Designing a small binder for a Kitasatospora acyl-CoA dehydrogenase

The site on this Kitasatospora acyl-CoA dehydrogenase posed a problem of mixed chemistry. Its largely helical surface set leucines, alanines and a tryptophan among acidic side chains, so a binder had to cover nonpolar patches without stranding the neighboring carboxylates away from water. All structures and binding effects described here were computed rather than measured, and may be mistaken.

Target sequence: MSLHLPDELAALRELLADWAAHQHSDLVVEIGEDRGLDHGALCWEVLGAAGLVGPRCWCRDPGWHSVPHDDRLMHERLRVRVPAADAPAWMTHTLGGSLVHRSGGPSPNARALAEPIVELLGPDADWRANGYAAHPAPAGGNRSWSPVTPFTFDAALVGIGGGRTVVAVATGED

Starting binder sequence: SKQLVRLLLELKKVVRRLAEAGNEEGYREIKDLKDQALMYLNYDEKVPKKIRKRAKKLYKKYPEYFDADFEFDFDNFGN

Predicted structure:
Amino acid sequence: MSLHLPDELAALRELLADWAAHQHSDLVVEIGEDRGLDHGALCWEVLGAAGLVGPRCWCRDPGWHSVPHDDRLMHERLRVRVPAADAPAWMTHTLGGSLVHRSGGPSPNARALAEPIVELLGPDADWRANGYAAHPAPAGGNRSWSPVTPFTFDAALVGIGGGRTVVAVATGED
Amino acid sequence: SKQLVRLLLELKKVVRRLAEAGNEEGYREIKDLKDQALMYLNYDEKVPKKIRKRAKKLYKKYPEYFDADFEFDFDNFGN
């Protein structure tokens, strides 16, 4: 039994909360124990608690068609499978701040935060994303995504592995 | 940046251990260090020599609250 693992999770969770609070509310990040929820249910729960989807959505408008209305549709929007080897780069860009102001690449501190998150979930983690809005530009420049929030831009990255889960969602308005 | 994150994660644990032990002076000193260092993570700034020296000093003052296997270069962690 490792006495360091619960302490490490708590420390990382608190540090990420500090980081997200500094990012001017552009970032929602949650780390937790695996409770058997799929990627869509996890993302739905986290964004719902943040008021971005569901009945408590402060942004929701009757007839808003682009935002998922339940966890099943949310799961379908998380259609991009991210290879575990790519997860550090994807997490770095998701944590790196504003989707609007992306010149110069992500902060080295975003990378430094992404690495322990990916390590915590392990090399066999199952990562899913809603598209390429935050992705380090792939060949061909595809930036398409399937919205998961009411914001103009969003990038969700959800991981399950090692008995843990992470949901990271960056949002942006230009 | 990696070393700053490693230090911040350890300091979070040390703060909790000091609080649990009722060491009010240690809690305050280590929490203050943690809060100062966090500013350099959030603003992506170099950690000043003054802060690096304080981190080393407090590590030596409260070594029993750090993980026994914590290895850290206090002279060079700020970029």

The 79-residue starting binder, for which no reliable bound arrangement was found, served as the first baseline. Each round mutated the binder and compared the result with the baseline, the best design up to that point.

Round 1. The variant carrying Asn42 to Phe and Tyr43 to Glu, both in helix 2, was predicted to bind far more avidly than the baseline. A defined complex emerged, with Phe42 lying against the target's Asp18, Trp19 and His22, while Glu43 only grazed His22. The new ring plausibly supplied a nonpolar anchor, although neither mutation was tested alone. Both were carried forward.

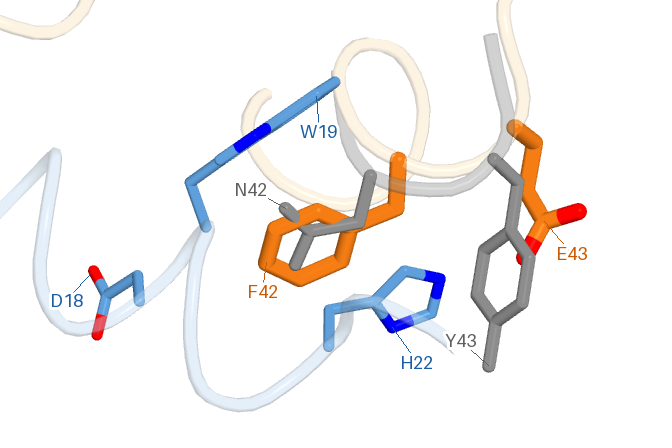
Asn42 to Phe and Tyr43 to Glu are shown with target Asp18, Trp19 and His22, with old side chains gray, new ones orange and target residues blue. Here and below, any dashes link polar atoms that lie close in one sampled model; the text counts only contacts that most of the models share.

Round 2. With Lys12 to Asp, Arg16 to Lys, Arg17 to Tyr and Leu38 to Phe, predicted binding fell far short of the baseline. No credible complex remained. In helix 1, Lys12, Arg16 and Arg17 had formed salt bridges with the target's Asp18, Glu14 and Asp7, respectively, while Leu38 in helix 2 had rested against Asp18. Withdrawing positive charge from this acidic face may have contributed. The set was discarded.

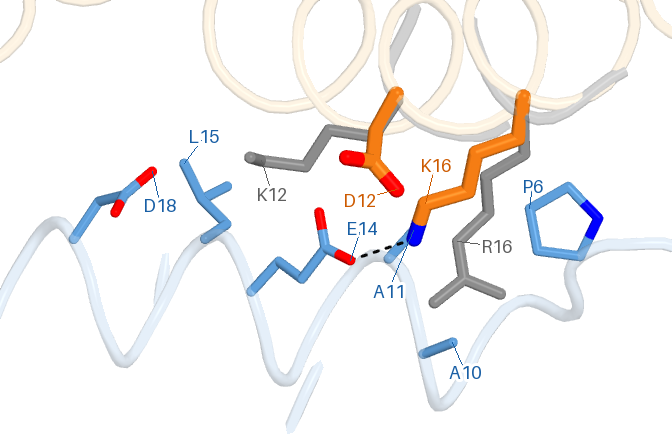
Lys12 to Asp and Arg16 to Lys are shown with target Pro6, Ala10, Ala11, Glu14, Leu15 and Asp18.

Round 3. Under Lys12 to Glu and Glu43 to Phe, predicted affinity went up. Phe43 settled against the target's His22, which the glutamate had hardly reached. Glu12, however, gave up the salt bridge to target Asp18 and the contact with Leu15, and brought negative charge close to Glu14 and Asp18. The added aromatic contact may have outweighed that repulsion. Both mutations entered the baseline.

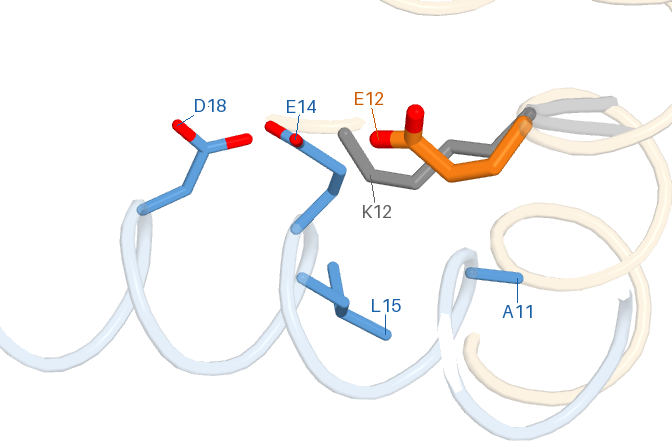
Lys12 to Glu is shown with target Ala11, Glu14, Leu15 and Asp18.

Round 4. Together, Leu9 to Phe and Phe42 to Leu severely compromised predicted affinity. Leu9, in helix 1, had nestled among the target's Ala11, Leu12, Leu15 and Pro116, whereas the rigid ring lost the last two and met Glu8. Leu42 retained target Trp19 and His22 but not Asp18. The binder's Leu41 and Phe43 also parted from Trp19 and His22, respectively, suggesting a poorer fit along both helices. Neither mutation was kept.

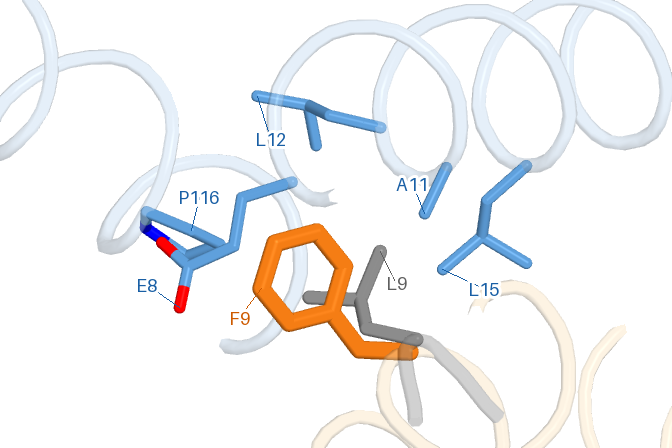
Leu9 to Phe is shown with target Glu8, Ala11, Leu12, Leu15 and Pro116.

Round 5. The predicted effect of Glu12 to Tyr and Asp69 to Gln was stronger binding. Tyr12 removed a repulsive charge, lay across the target's Ala11, Glu14 and Leu15, and hydrogen-bonded to Asp18, although binder Leu8 slipped off Leu15. A phenol suited this mixed patch, offering both a nonpolar face and a hydrogen-bond donor. Loop position 69 had no lasting target contact in either form, making tyrosine the likelier cause. Both were retained.

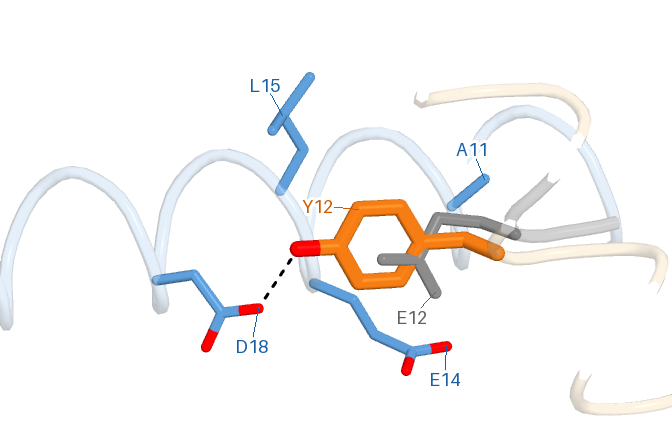
Glu12 to Tyr is shown with target Ala11, Glu14, Leu15 and Asp18.

Round 6. The variant with Arg6 to Glu and Arg16 to Tyr was expected to bind about as well as the baseline. Position 6, in helix 1, lost only a glancing contact with target Met1. Tyr16 surrendered the salt bridge to target Glu14 and merely brushed Asp7, so that ion pair appeared dispensable, as solvent-exposed ones often are. The baseline stood.

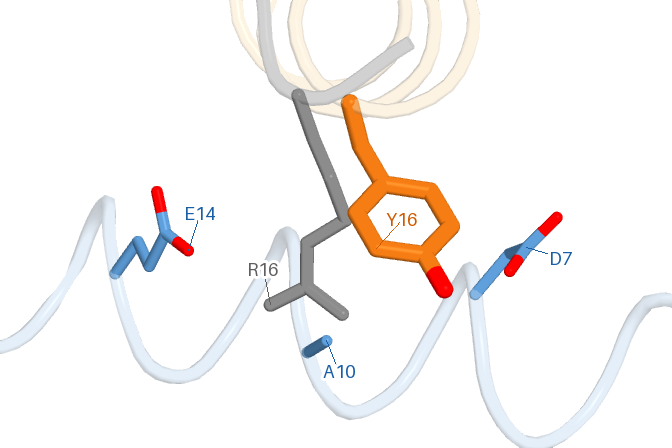
Arg16 to Tyr is shown with target Asp7, Ala10 and Glu14.

Round 7. With Tyr12 to Lys and Asp44 to Glu, modelled binding underperformed the baseline. Lys12 reached the same target residues as tyrosine and formed a salt bridge with Asp18. In the loop after helix 2, the longer Glu44 moved its hydrogen bond from target Asn109 to Ser107. Binder Leu8 regained target Leu15, and Arg16 paired with Asp7. These contacts did not readily explain the decline, and both mutations were dropped.

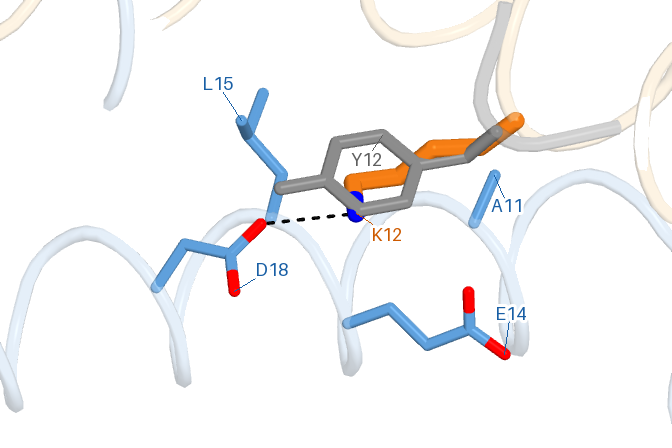
Tyr12 to Lys is shown with target Ala11, Glu14, Leu15 and Asp18.

Round 8. Under Val5 to Ser, Arg16 to Asn, Arg17 to Asn and Leu38 to Tyr, computed affinity dropped sharply. In helix 1, Val5 had covered the target's Ala112 and Leu113; serine hydrogen-bonded to the Ala112 backbone but abandoned Leu113. Neither asparagine could maintain a salt bridge. Tyr38 hydrogen-bonded to target His22 and the Asp18 backbone, yet binder Leu41, Phe42 and Phe43 lost Trp19, Asp18 and His22, respectively. The new polar contacts apparently did not repay these losses, and the set was rejected.

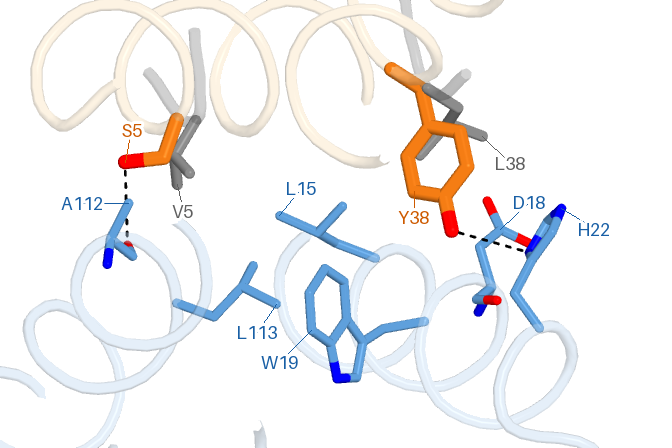
Leu38 to Tyr and Val5 to Ser are shown with target Leu15, Asp18, Trp19, His22, Ala112 and Leu113.

Round 9. In combination, Lys2 to Met, Ala37 to Leu, Phe42 to Ile and Phe43 to Glu boosted predicted affinity. At the start of helix 1, Met2 replaced a salt bridge to target Glu115 with van der Waals contact. Ile42 held target Trp19 and His22, while Leu37 and Glu43 made no persistent contact. Elsewhere, binder Met39 met His22, Leu8 met Leu15 and Arg16 paired with Asp7. The interface may have seated better as a whole, though no single mutation could be credited. All four were adopted.

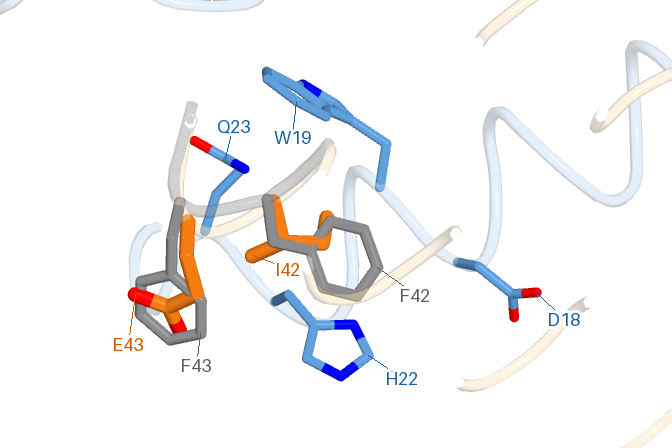
Phe42 to Ile and Phe43 to Glu are shown with target Asp18, Trp19, His22 and Gln23.

Round 10. Leu9 to Ile with Met39 to Thr was expected to make binding neither stronger nor weaker. Ile9 kept target Met1 and met Glu8, but left Ala11, Leu12 and Leu15. The shorter Thr39, in helix 2, no longer reached target His22. Binder Ile42 also lost Trp19, and Arg16 its salt bridge. Why so much lost contact cost so little was unclear. The baseline was unchanged.

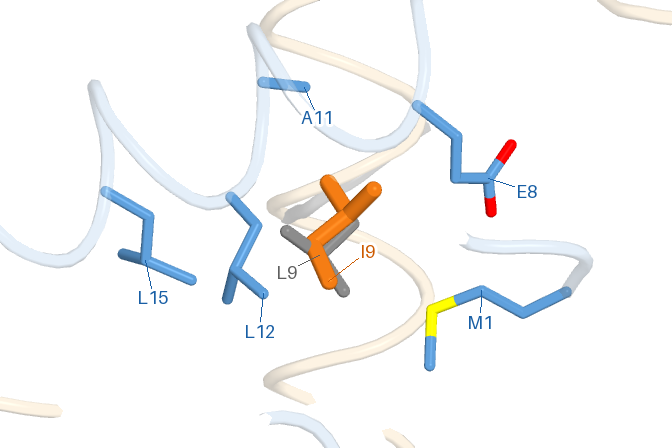
Leu9 to Ile is shown with target Met1, Glu8, Ala11, Leu12 and Leu15.

Round 11. The variant combining Leu9 to Tyr, Tyr12 to Asp, Met39 to Tyr and Leu41 to Ile was predicted to bind far less avidly than the baseline. It could not be placed reliably on the target. All four original residues had been in the interface, with Leu41 touching target Trp19 and hydrogen-bonding through its backbone to Asn109. Crowding at position 9 and a carboxylate near target Glu14 and Asp18 were plausible, unseparated causes. None was kept.

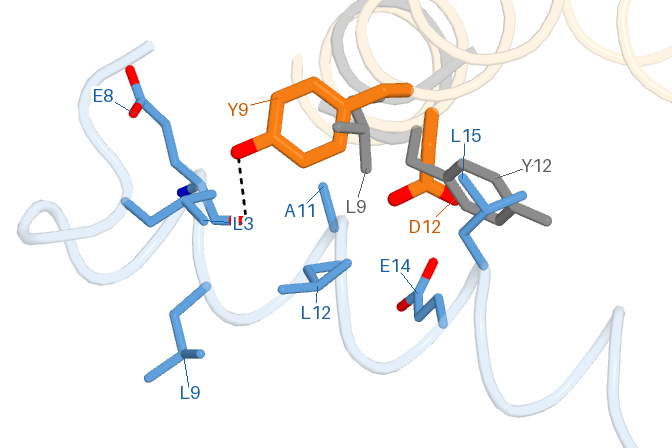
Leu9 to Tyr and Tyr12 to Asp are shown with target Leu3, Glu8, Leu9, Ala11, Leu12, Glu14 and Leu15.

Round 12. With Tyr12 to Lys and Ile42 to Phe, predicted binding trailed the baseline by a wide margin. Lys12 again formed a salt bridge with target Asp18, and Phe42 added contact with that residue, while binder Met39 lost His22. The contacts explained little, but this second decline involving Lys12 suggested that an ion pair was no substitute for the phenol. Both mutations were set aside.

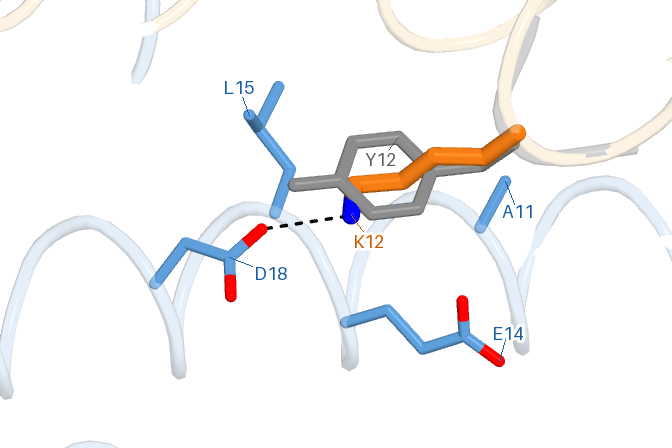
Tyr12 to Lys is shown with target Ala11, Glu14, Leu15 and Asp18.

Round 13. Under Met2 to Gln, Leu8 to Trp, Leu38 to Asp and Ile42 to Val, expected affinity went down steeply. Gln2 hydrogen-bonded to target Glu115, and Trp8 added Glu14 to its Leu15 contact. Asp38, however, placed a carboxylate beside target Asp18, and the smaller Val42 lost Trp19 despite a new backbone hydrogen bond to Gln23. Binder Val5 and Tyr12 also left Leu113 and Leu15, respectively. Repulsion and poorer nonpolar coverage were both possible causes. The set was discarded.

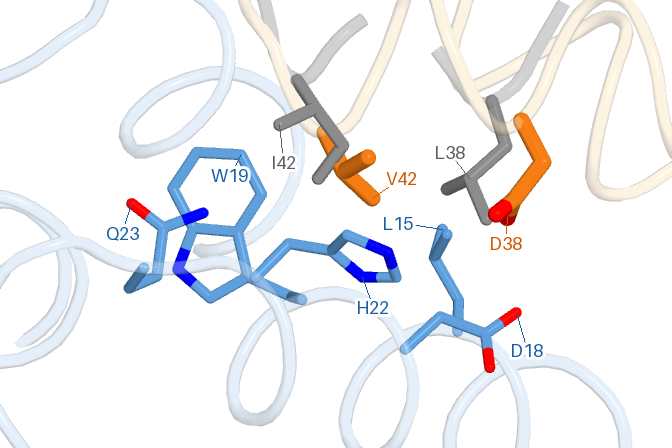
Ile42 to Val and Leu38 to Asp are shown with target Leu15, Asp18, Trp19, His22 and Gln23.

Round 14. Leu8 to Ala with Tyr12 to Phe greatly reduced predicted affinity. Ala8 scarcely reached target Leu15. Phe12 preserved the ring's contacts but, lacking a hydroxyl, could not hydrogen-bond to target Asp18. In helix 2, Met39 and Ile42 lost target His22 and Trp19, respectively. Either small deletion might have loosened the wider interface, and neither was retained.

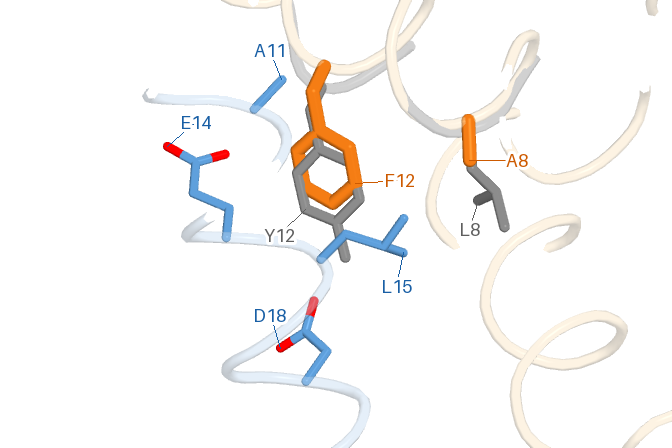
Tyr12 to Phe and Leu8 to Ala are shown with target Ala11, Glu14, Leu15 and Asp18.

Round 15. The computed effect of Leu38 to Tyr and Ile42 to Val was much weaker binding. Tyr38 spread over the target's Leu15, Asp18 and His22 and hydrogen-bonded to the backbone of Asp18 and Trp19. Val42 kept only His22, while binder Leu8, Leu9 and Leu41 lost Leu15, Met1 and Trp19, respectively. As in round 8, the bulky tyrosine may have gained contacts at its neighbors' expense. Both mutations were rejected.

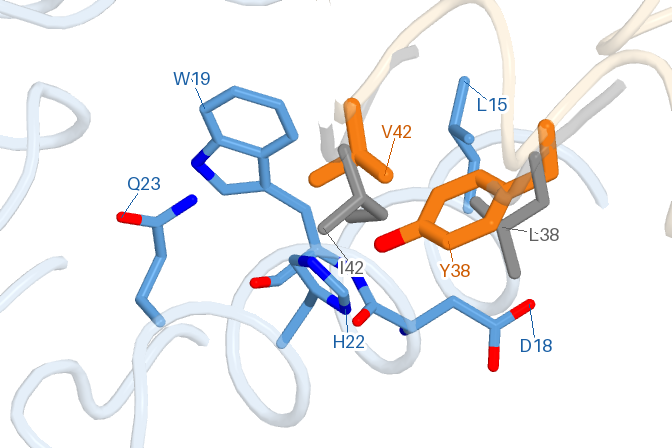
Leu38 to Tyr and Ile42 to Val are shown with target Leu15, Asp18, Trp19, His22 and Gln23.

The best design overall came from round 9. It differed from the start by Met2, Tyr12, Leu37, Ile42, Glu43 and Gln69, had a confidently modelled interface, and was predicted to bind far more strongly.

Final binder sequence: SMQLVRLLLELYKVVRRLAEAGNEEGYREIKDLKDQLLMYLIEDEKVPKKIRKRAKKLYKKYPEYFDAQFEFDFDNFGN

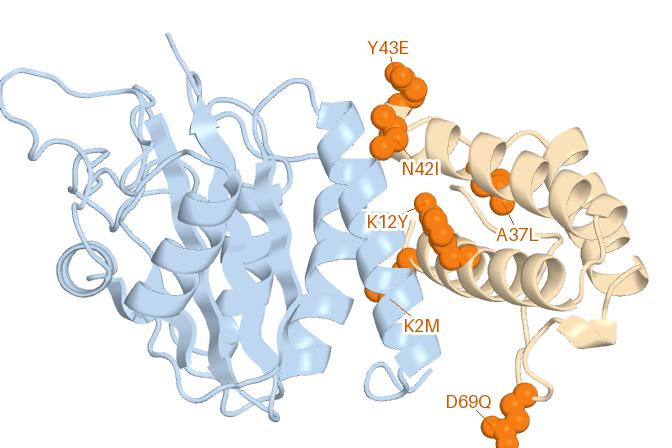
The whole final complex is shown with the target pale blue, the binder pale orange and side chains that differ from the start as orange spheres.

The predictions favored a mainly nonpolar interface spread over two binder helices. In helix 1, Val5 covered target Ala112 and Leu113, while Leu8 and Leu9 converged on Leu15, although isoleucine was tolerated at position 9. Position 12 did best with tyrosine, which combined a broad ring with a neutral hydrogen bond to target Asp18. In helix 2, the favored residues were the aliphatic Leu38 beside Asp18, and Leu41 and Ile42 against Trp19, with Ile42 also meeting His22. Binder Leu41 and Asp44 supplied hydrogen bonds to target Asn109, and Lys13 and Arg16 paired with Glu8 and Asp7, though Arg16 appeared replaceable.

The predictions disfavored variants with aromatic rings at positions 9 or 38, aspartate at 12 or 38, lysine in place of Tyr12, or valine at 42. Because mutations always came in groups, these were associations rather than isolated effects. On this acidic surface, the predictions generally favored keeping target Leu15 and Trp19 covered over adding salt bridges or hydrogen bonds.